The target is a bacterial polymer-forming cytoskeletal protein.

Target sequence: MADKRADGDIIAFLGRGTEFDGKLIIKGSIRIDGEFKGEILGSGTLIIGEGANVEADIAVDNLLIFGGVKGNCHIGERVEICSTGKLVGNLKTPAFIVQEGATFDGDCQMGSKTARESLEEG

Starting nanobody, numbered sequentially along the chain: QVQLQESGGGLVEAGGSLRLSCLGSGLISSYLIVGWFRQAPGKEREFVASIEIRTGTMNYADSVKGRFTISRDNAKNTVYLQMSSLKPEDTAVYYCAGKRIGRRSVWGQGTQVTVSS

In silico complex, binder last:
């Protein structure tokens, strides 16, 4: 059975050959197959396609990585680095799946901080 | 440089209500968490309430549960603290604070709330 969450609810598609620099604020699912630099923030699922190059700070509910990501990621539900995927940077997530062949170079924090701890972090 | 600015403080009688506003110079939707703290004279600053911007998940200090409500309005780029059933012990300077990914937290300058008996 195909992963319908990854395909069925996509509200935006940044195709191969595209190049964006900026802030992307979303409610829903987005697939990026091109180049993106900046910030990606919102609720929903972010899919980084094979061949994509994303250099961004990312805060979404679910992150699915087939391509390359560099930056700080704060993920609300689950991150999965698929066999072709690469993540470089710091990751905060309650669930972290790394498939055989994937690359992760950085730190992962899976514990919760209180709101006070998060806001008072300098 | 991103900054936060509080407004809506003032003098109110016990049992009354006030709504505080926290406005950012950048988009509030770009924050991970926005929250409120308060500090009464001679006391340590204490957490009041927070909202996770992406999810809407709210947290409250036990001392304000059921009386205070945090909310956000992305169209107005504002986070609110609705305070109801105010008590003299709620008297304090109220601070808005916000956390962005990979950045230092930002704090407002505070707004005074005074609850008279």
């Amino acid at each position: 059975m195909a992963d319908k969450r990854a395909d069925g609810d996509i509200i935006a598609f940044l195709g191969r050959g595209t190049e964006f620099d900026g802030k992307l604020i979303i409610k829903g699912s987005i697939r990026i197959d091109g180049e993106f630099k900046g910030e990606i923030l919102g609720s929903g699922t972010l899919i980084i396609g094979e061949g994509a190059n994303v250099e961004a700070d990312i805060a979404v509910d679910n992150l699915l990585i087939f391509g390359g990501v560099k930056g700080n990621c704060h993920i609300g539900e689950r991150v999965e680095i698929c066999s072709t995927g690469k993540l470089v940077g710091n990751l905060k997530t309650p669930a972290f799946i790394v498939q055989e062949g994937a690359t992760f170079d950085g730190d992962c924090q899976m514990g919760s901080k209180t709101a006070r701890e998060s806001l008072e972090e300098g | 440089q991103v900054q936060l600015q509080e407004s809506g403080g003032g003098l109110v009688e016990a049992g009354g209500s006030l709504r505080l506003s926290c406005l950012g110079s950048g988009l509030i939707s770009s924050y991970l968490i926005v929250g409120w703290f308060r500090q009464a004279p001679g006391k340590e600053r204490e957490f009041v309430a927070s909202i996770e911007i992406r999810t809407g998940t709210m947290n409250y200090a036990d001392s304000v549960k059921g009386r205070f409500t945090i909310s956000r309005d992305n169209a107005k780029n504002t986070v609110y603290l609705q305070m109801s059933s105010l008590k003299p012990e709620d008297t304090a300077v109220y601070y808005c604070a916000g956390k962005r990914i990979g950045r230092r937290s930002v704090w407002g300058q505070g707004t005074q709330v005074t609850v008279s008996s």

All structures and effects here come from comparing computed models, and none is a measurement.

The first mutant, R54S+T57A+R104P+S105A, has an unfavorable predicted effect on binding, so the starting design remains the incumbent, the best design so far. In that design, binder Arg54 forms a salt bridge with target Asp61 and a hydrogen bond to the Gly42 backbone, while binder Ser105 bonds to the backbone of target Leu119 and Glu121. Serine cannot replace arginine's charge, and alanine has no hydroxyl. Either loss could matter, but the mutant cannot be placed reliably on the target.

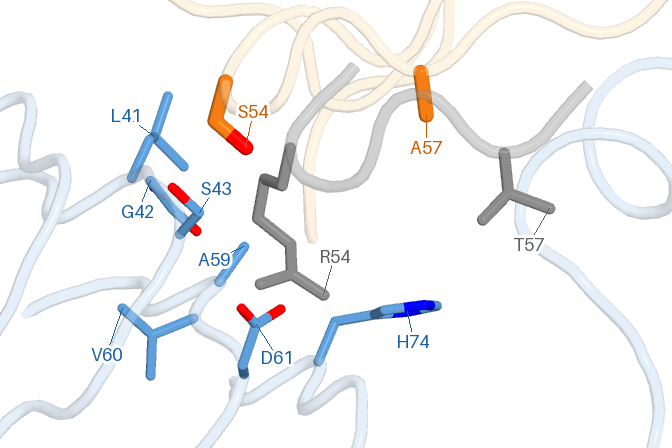
R54S and T57A near target Gly42, Ala59 and Asp61, with old side chains in gray, new ones in orange and target residues in blue. Dashes in these pictures mark polar contacts in a single prediction; the text follows the consensus of the predictions, so the two can differ.

The binder next receives I28L+S105T, and the predicted outcome for binding is essentially no change. Binder position 28 has no lasting contact with either side chain. Binder Thr105 keeps the hydrogen bond to the target's Leu119 backbone and adds packing against that residue, but loses the bond to Glu121. Elsewhere, binder Asn59 meets target Ala115. The gains and the loss may cancel, and the incumbent stays.

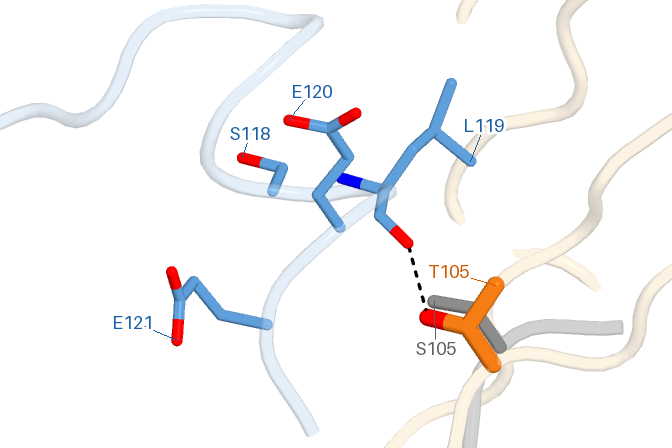
S105T beside target Ser118, Leu119, Glu120 and Glu121.

The effect of S30D+R54S+K99R+R104K on predicted binding, judged against the incumbent, is a reduction. The two swaps between lysine and arginine preserve charge. R54S, however, again removes the partner of target Asp61, and S30D puts an acid near target Glu39, though Lys23 is also close. With no dependable model of the complex, these are only possible causes, and none of the changes is kept.

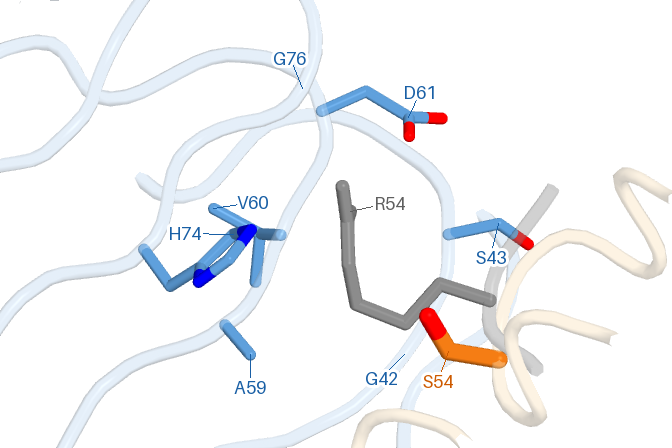
R54S with target Gly42, Ser43, Ala59 and Asp61.

So, S29T+K99L+I101V+S105T versus the incumbent: the mutant is predicted to bind tighter. In the binder's CDR3 loop, Leu99 rests against target Ser118, which lysine only grazed. The smaller binder Val101 keeps target Asp57 and Asn72, gives up Ile58 and Ala59, and gains His74. Binder Thr105 bonds to the target's Leu119 backbone and lies against Leu119 and Gly122. In CDR1, Thr29 makes only light contact, but its neighbor Ser30 gains a hydrogen bond to target Lys23. Replacing a loosely engaged charge with a nonpolar side chain at 99 plausibly helps, although no single change can take the credit. All four carry forward.

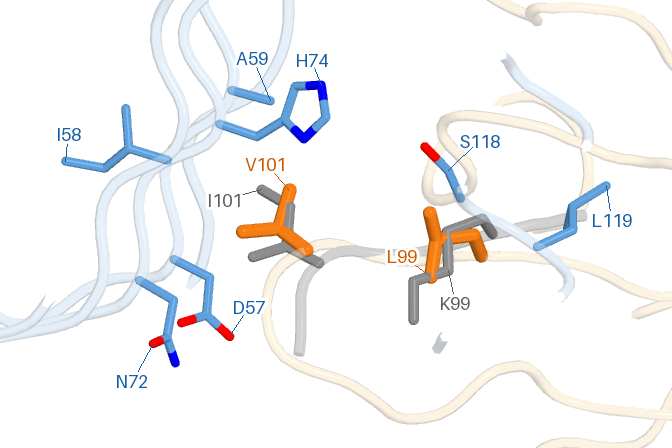
I101V and K99L with target Asp57, Asn72, His74 and Ser118.

Swap in R104K and the binder is expected to bind much like the new incumbent. Both side chains are long and positive, and both merely brush target Gly122. The salt bridge from binder Arg54 to target Asp61 disappears at no evident cost, which suggests that it contributes little here. Arg104 stays in the binder.

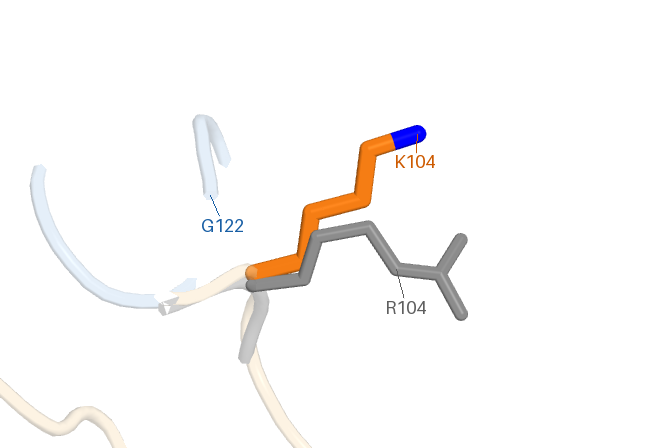
R104K next to target Gly122.

For R54Y+N59Y, the predicted effect on binding is roughly null. Binder Tyr54 trades arginine's salt bridge and hydrogen bond for packing against target Ile25, Leu41 and Gly42, a nonpolar patch that can accommodate a ring. Binder Tyr59 settles against target Ala115, and binder Leu32 picks up target Ala59. The added packing may simply offset the lost polar contacts. Neither change is adopted.

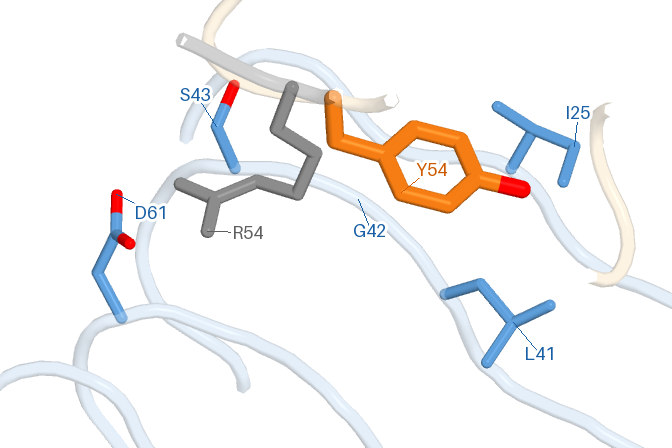
R54Y with target Ile25, Leu41, Gly42 and Asp61.

A single change is made to the binder, S50T, and the computed outcome for binding is an improvement. Binder Ser50, in CDR2, only skims target Ala115 and Leu119. Threonine keeps the hydroxyl and adds a methyl group, and it sits against Ala115 on the target's helix. Binder Glu52 now reaches the same alanine. The methyl probably fills a small gap, and the gain comes even though binder Arg54 loses its salt bridge to target Asp61. This mutant becomes the incumbent.

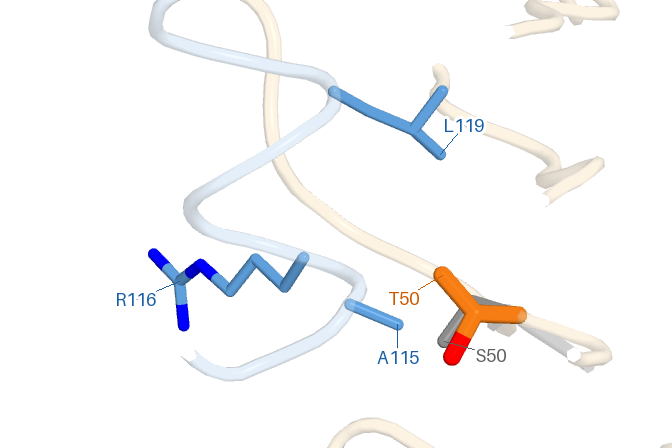
S50T facing target Ala115, Arg116 and Leu119.

Judged against that incumbent, the effect of T50Y is a reduction in predicted binding. Binder Tyr50 retains target Ala115 and adds Arg116, while binder Ala97 gains contact with target Leu119. The contacts alone do not explain the decline. One reading is that the site has room for an extra methyl but holds a ring only with strain. The binder keeps Thr50.

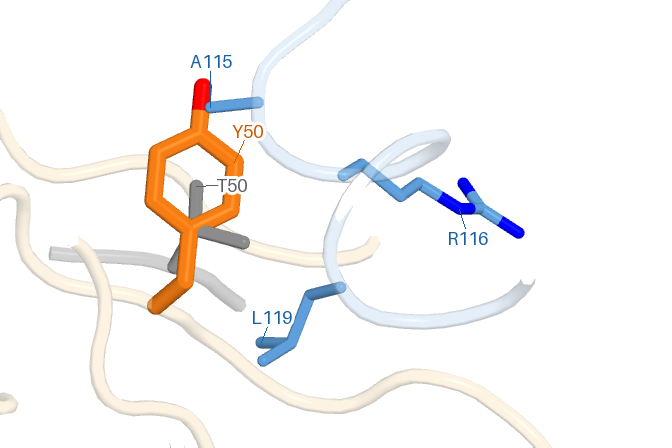
T50Y facing target Ala115, Arg116 and Leu119.

Now L32I+R54F versus the incumbent: the mutant is predicted to bind far tighter. Binder Arg54 makes only glancing contact with target Ile25 and Leu41 by this stage. Phe54 covers both, along with Gly42, and forms a backbone hydrogen bond to target Ser43. Binder Ile32 keeps leucine's contact with target His74 and adds Ala59. Binder Val101 also reaches that alanine, and binder Thr29 gains a backbone hydrogen bond to target Lys23.

Burying the nonpolar surface of these target strands is a likely source of the gain. Tyrosine reached the same patch earlier without a net benefit, perhaps because its hydroxyl is costly to bury, but the rest of that binder differed too. The two changes share the credit, and both carry forward.

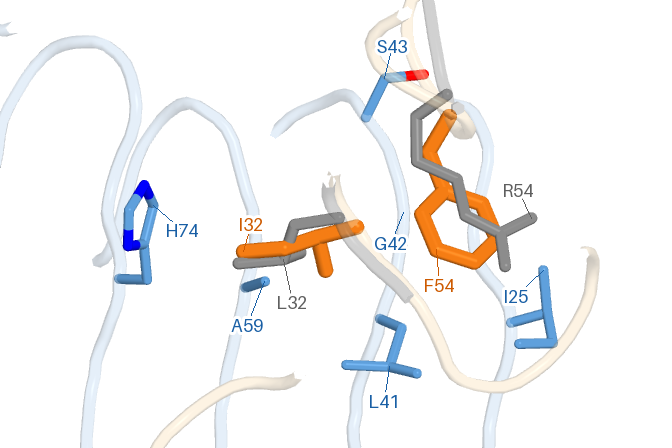
R54F and L32I with target Ile25, Leu41, Ser43, Ala59 and His74.

Swap in I32V+G98L+L99K+R100N and the nanobody ends up a far weaker binder in the prediction, with no well-defined placement. R100N removes the charge that pairs with target Glu39, L99K takes away the leucine lying against target Ser118, and I32V shortens the side chain on target Ala59 and His74. G98L adds bulk near target Leu119. Any of these could contribute, and the incumbent stands.

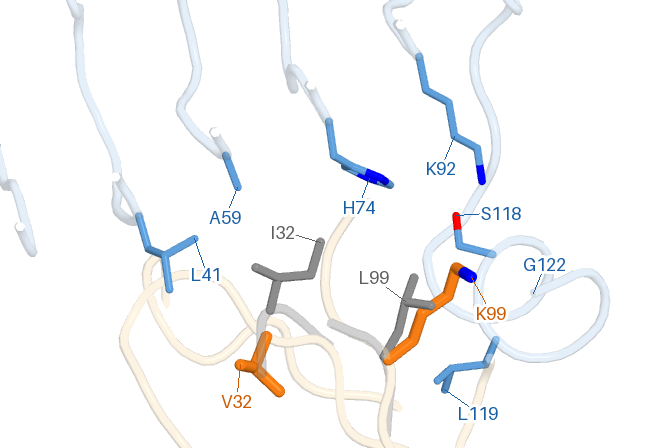
L99K and I32V, superimposed on the incumbent's pose, near target Ala59, His74 and Ser118.

The modelled effect of T29Y+A97F on binding is strongly unfavorable, and the pair is dropped. In the incumbent, Thr29 makes its backbone hydrogen bond to target Lys23, and binder Ala97 lies just within reach of target Leu119. Large rings could crowd these sites or distort the binder's loops, but the mutant's structure is too uncertain to show whether they do.

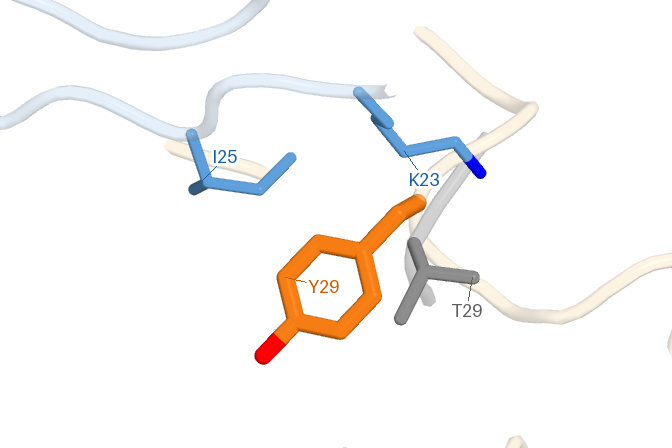
T29Y, overlaid on the incumbent's pose, beside target Lys23 and Ile25.

The changes S30R+F54Y+L99I+T105K are made, and the predicted outcome for binding is a steep decline. S30R replaces a hydrogen-bond partner of target Lys23 with a like charge, and T105K puts a long, charged side chain where threonine fits against target Leu119. F54Y adds a hydroxyl at the nonpolar patch, while L99I moves a branch point beside target Ser118. No trustworthy binding geometry emerges to separate these possibilities, and the incumbent is unchanged.

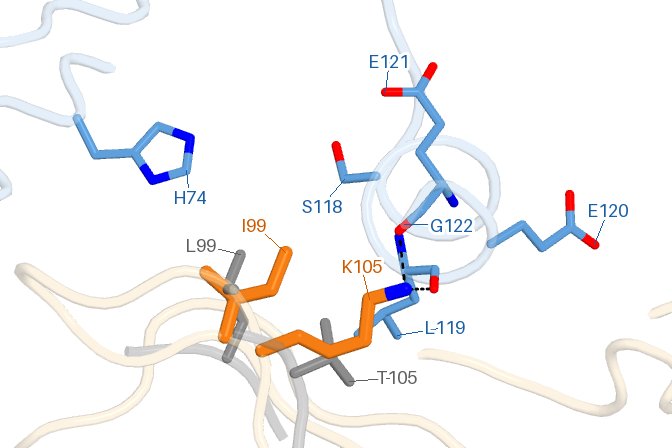
T105K and L99I with target Ser118, Leu119 and Glu121.

The effect of F54Q+T105Q, judged against the incumbent, is a large reduction in computed binding. Binder Gln54 hardly engages target Leu41 and Gly42 and loses Ile25 and Ser43. Binder Gln105 bonds to the backbone of target Ser118 instead of Leu119, and no longer lies against the leucine. Binder Thr29, Glu52 and Leu99 lose their contacts, while Ser30 and Val101 find new ones around target Glu39. This suggests that the interface shifts when flexible polar side chains replace the ring and the compact threonine. Neither is kept.

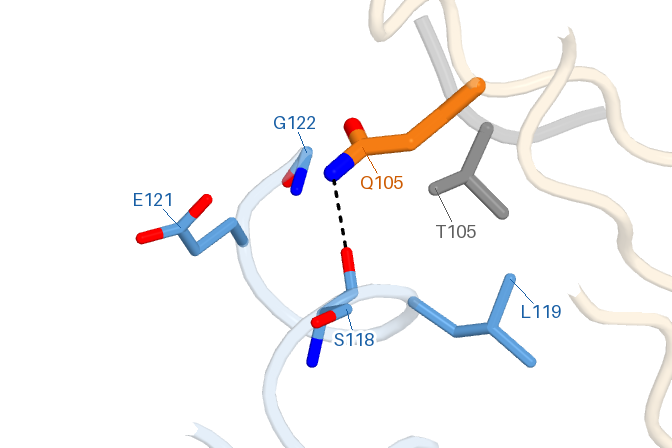
T105Q near target Ser118, Leu119, Glu121 and Gly122.

So, I32L+T50S+V101I+R104P versus the incumbent: the mutant is predicted to bind much more weakly and is set aside. Binder Leu32 touches the same target residues as isoleucine, and Pro104 is as peripheral as arginine. Binder Ile101 exchanges target His74 for Ile58, and binder Ser50 loosens its hold on target Ala115. The binder also loses the Thr29 bond to target Lys23, the Glu52 contact with target Ala115 and the Arg100 salt bridge to target Glu39. Undoing S50T probably accounts for some of the drop, and small differences in shape may add to it.

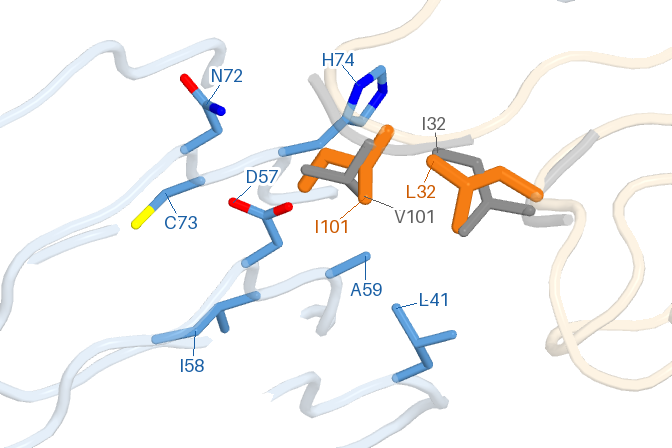
V101I and I32L among target Asp57, Ile58, Ala59, Asn72 and His74.

Swap in I32G+T50S+L99V+V101P and the result is expected to be a much weaker binder. All four positions pack against the target in the incumbent. Three changes shrink or remove a side chain, and proline constrains the CDR3 backbone. Lost packing is a reasonable inference, though the model gives no clear bound arrangement. The incumbent remains.

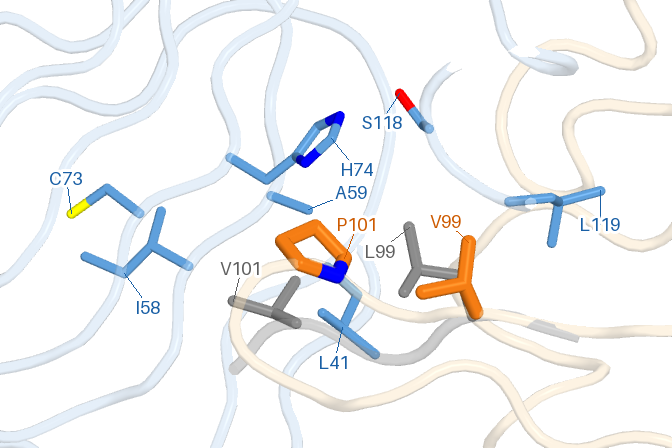
V101P and L99V, placed on the incumbent's pose, with target Ala59, His74 and Ser118.

For T29Y+G35V, the predicted effect on binding is strongly unfavorable, and neither change is retained. Binder Gly35 lies close to target Leu119, where a valine may not fit, but the complex is too uncertain to confirm a clash. Both mutants containing T29Y fare very poorly, which casts suspicion on the tyrosine. Each also enlarges a small residue near target Leu119, however, so crowding there is an equally plausible cause.

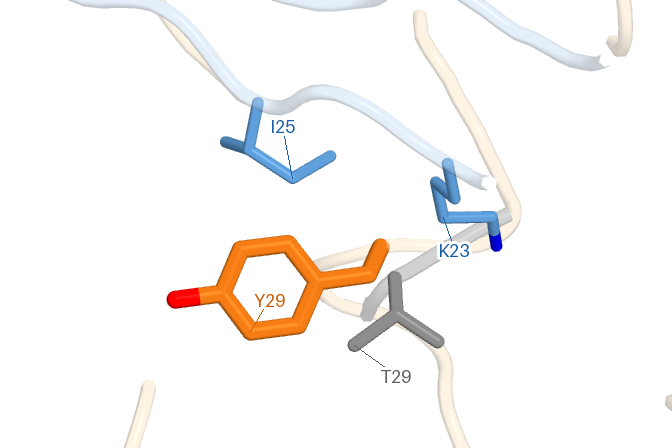
T29Y with target Lys23 and Ile25.

The best design overall carries S29T+L32I+S50T+R54F+K99L+I101V+S105T. It is predicted to bind far better than the starting nanobody, and its interface is modelled with confidence.

Final sequence: QVQLQESGGGLVEAGGSLRLSCLGSGLITSYIIVGWFRQAPGKEREFVATIEIFTGTMNYADSVKGRFTISRDNAKNTVYLQMSSLKPEDTAVYYCAGLRVGRRTVWGQGTQVTVSS

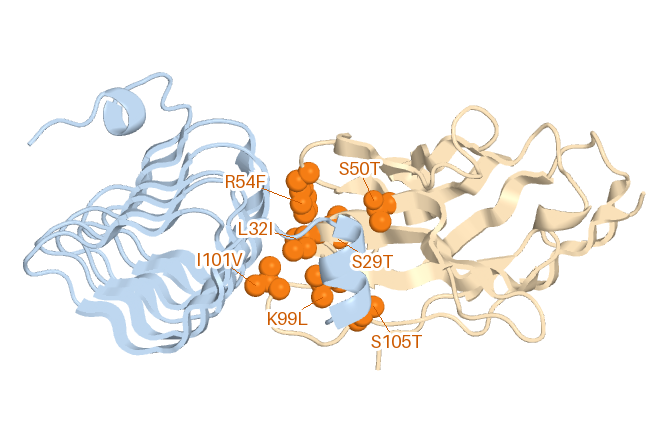
The whole final complex, with the target in pale blue, the binder in pale orange and side chains that differ from the start as orange spheres.

The predictions favor a binder that fits closely against both the target's strands and its helix. On the strands, they favor a nonpolar ring, binder Phe54, over target Ile25, Leu41 and Gly42, together with the binder's branched Ile32 and Val101 against target Ala59 and His74. Polar contacts accompany this packing: binder Thr29 and Ser30 bond to target Lys23, and binder Arg100 pairs with target Glu39.

On the helix, the clearest preference is for threonine at binder position 50 against target Ala115, where both serine and tyrosine do worse. The favored design also sets Leu99 on target Ser118 and a compact hydrogen-bonding residue, Thr105, on target Leu119. The binder's unchanged Ile33, Phe37 and Phe47 supply further nonpolar packing along the helix.

The predictions argue against serine or glutamine at binder position 54, long polar side chains at 105, added bulk at 29, 35, 97 and 98, and trimming the side chains that already pack. These warnings come from combined changes, so each is less certain than the preference at position 50.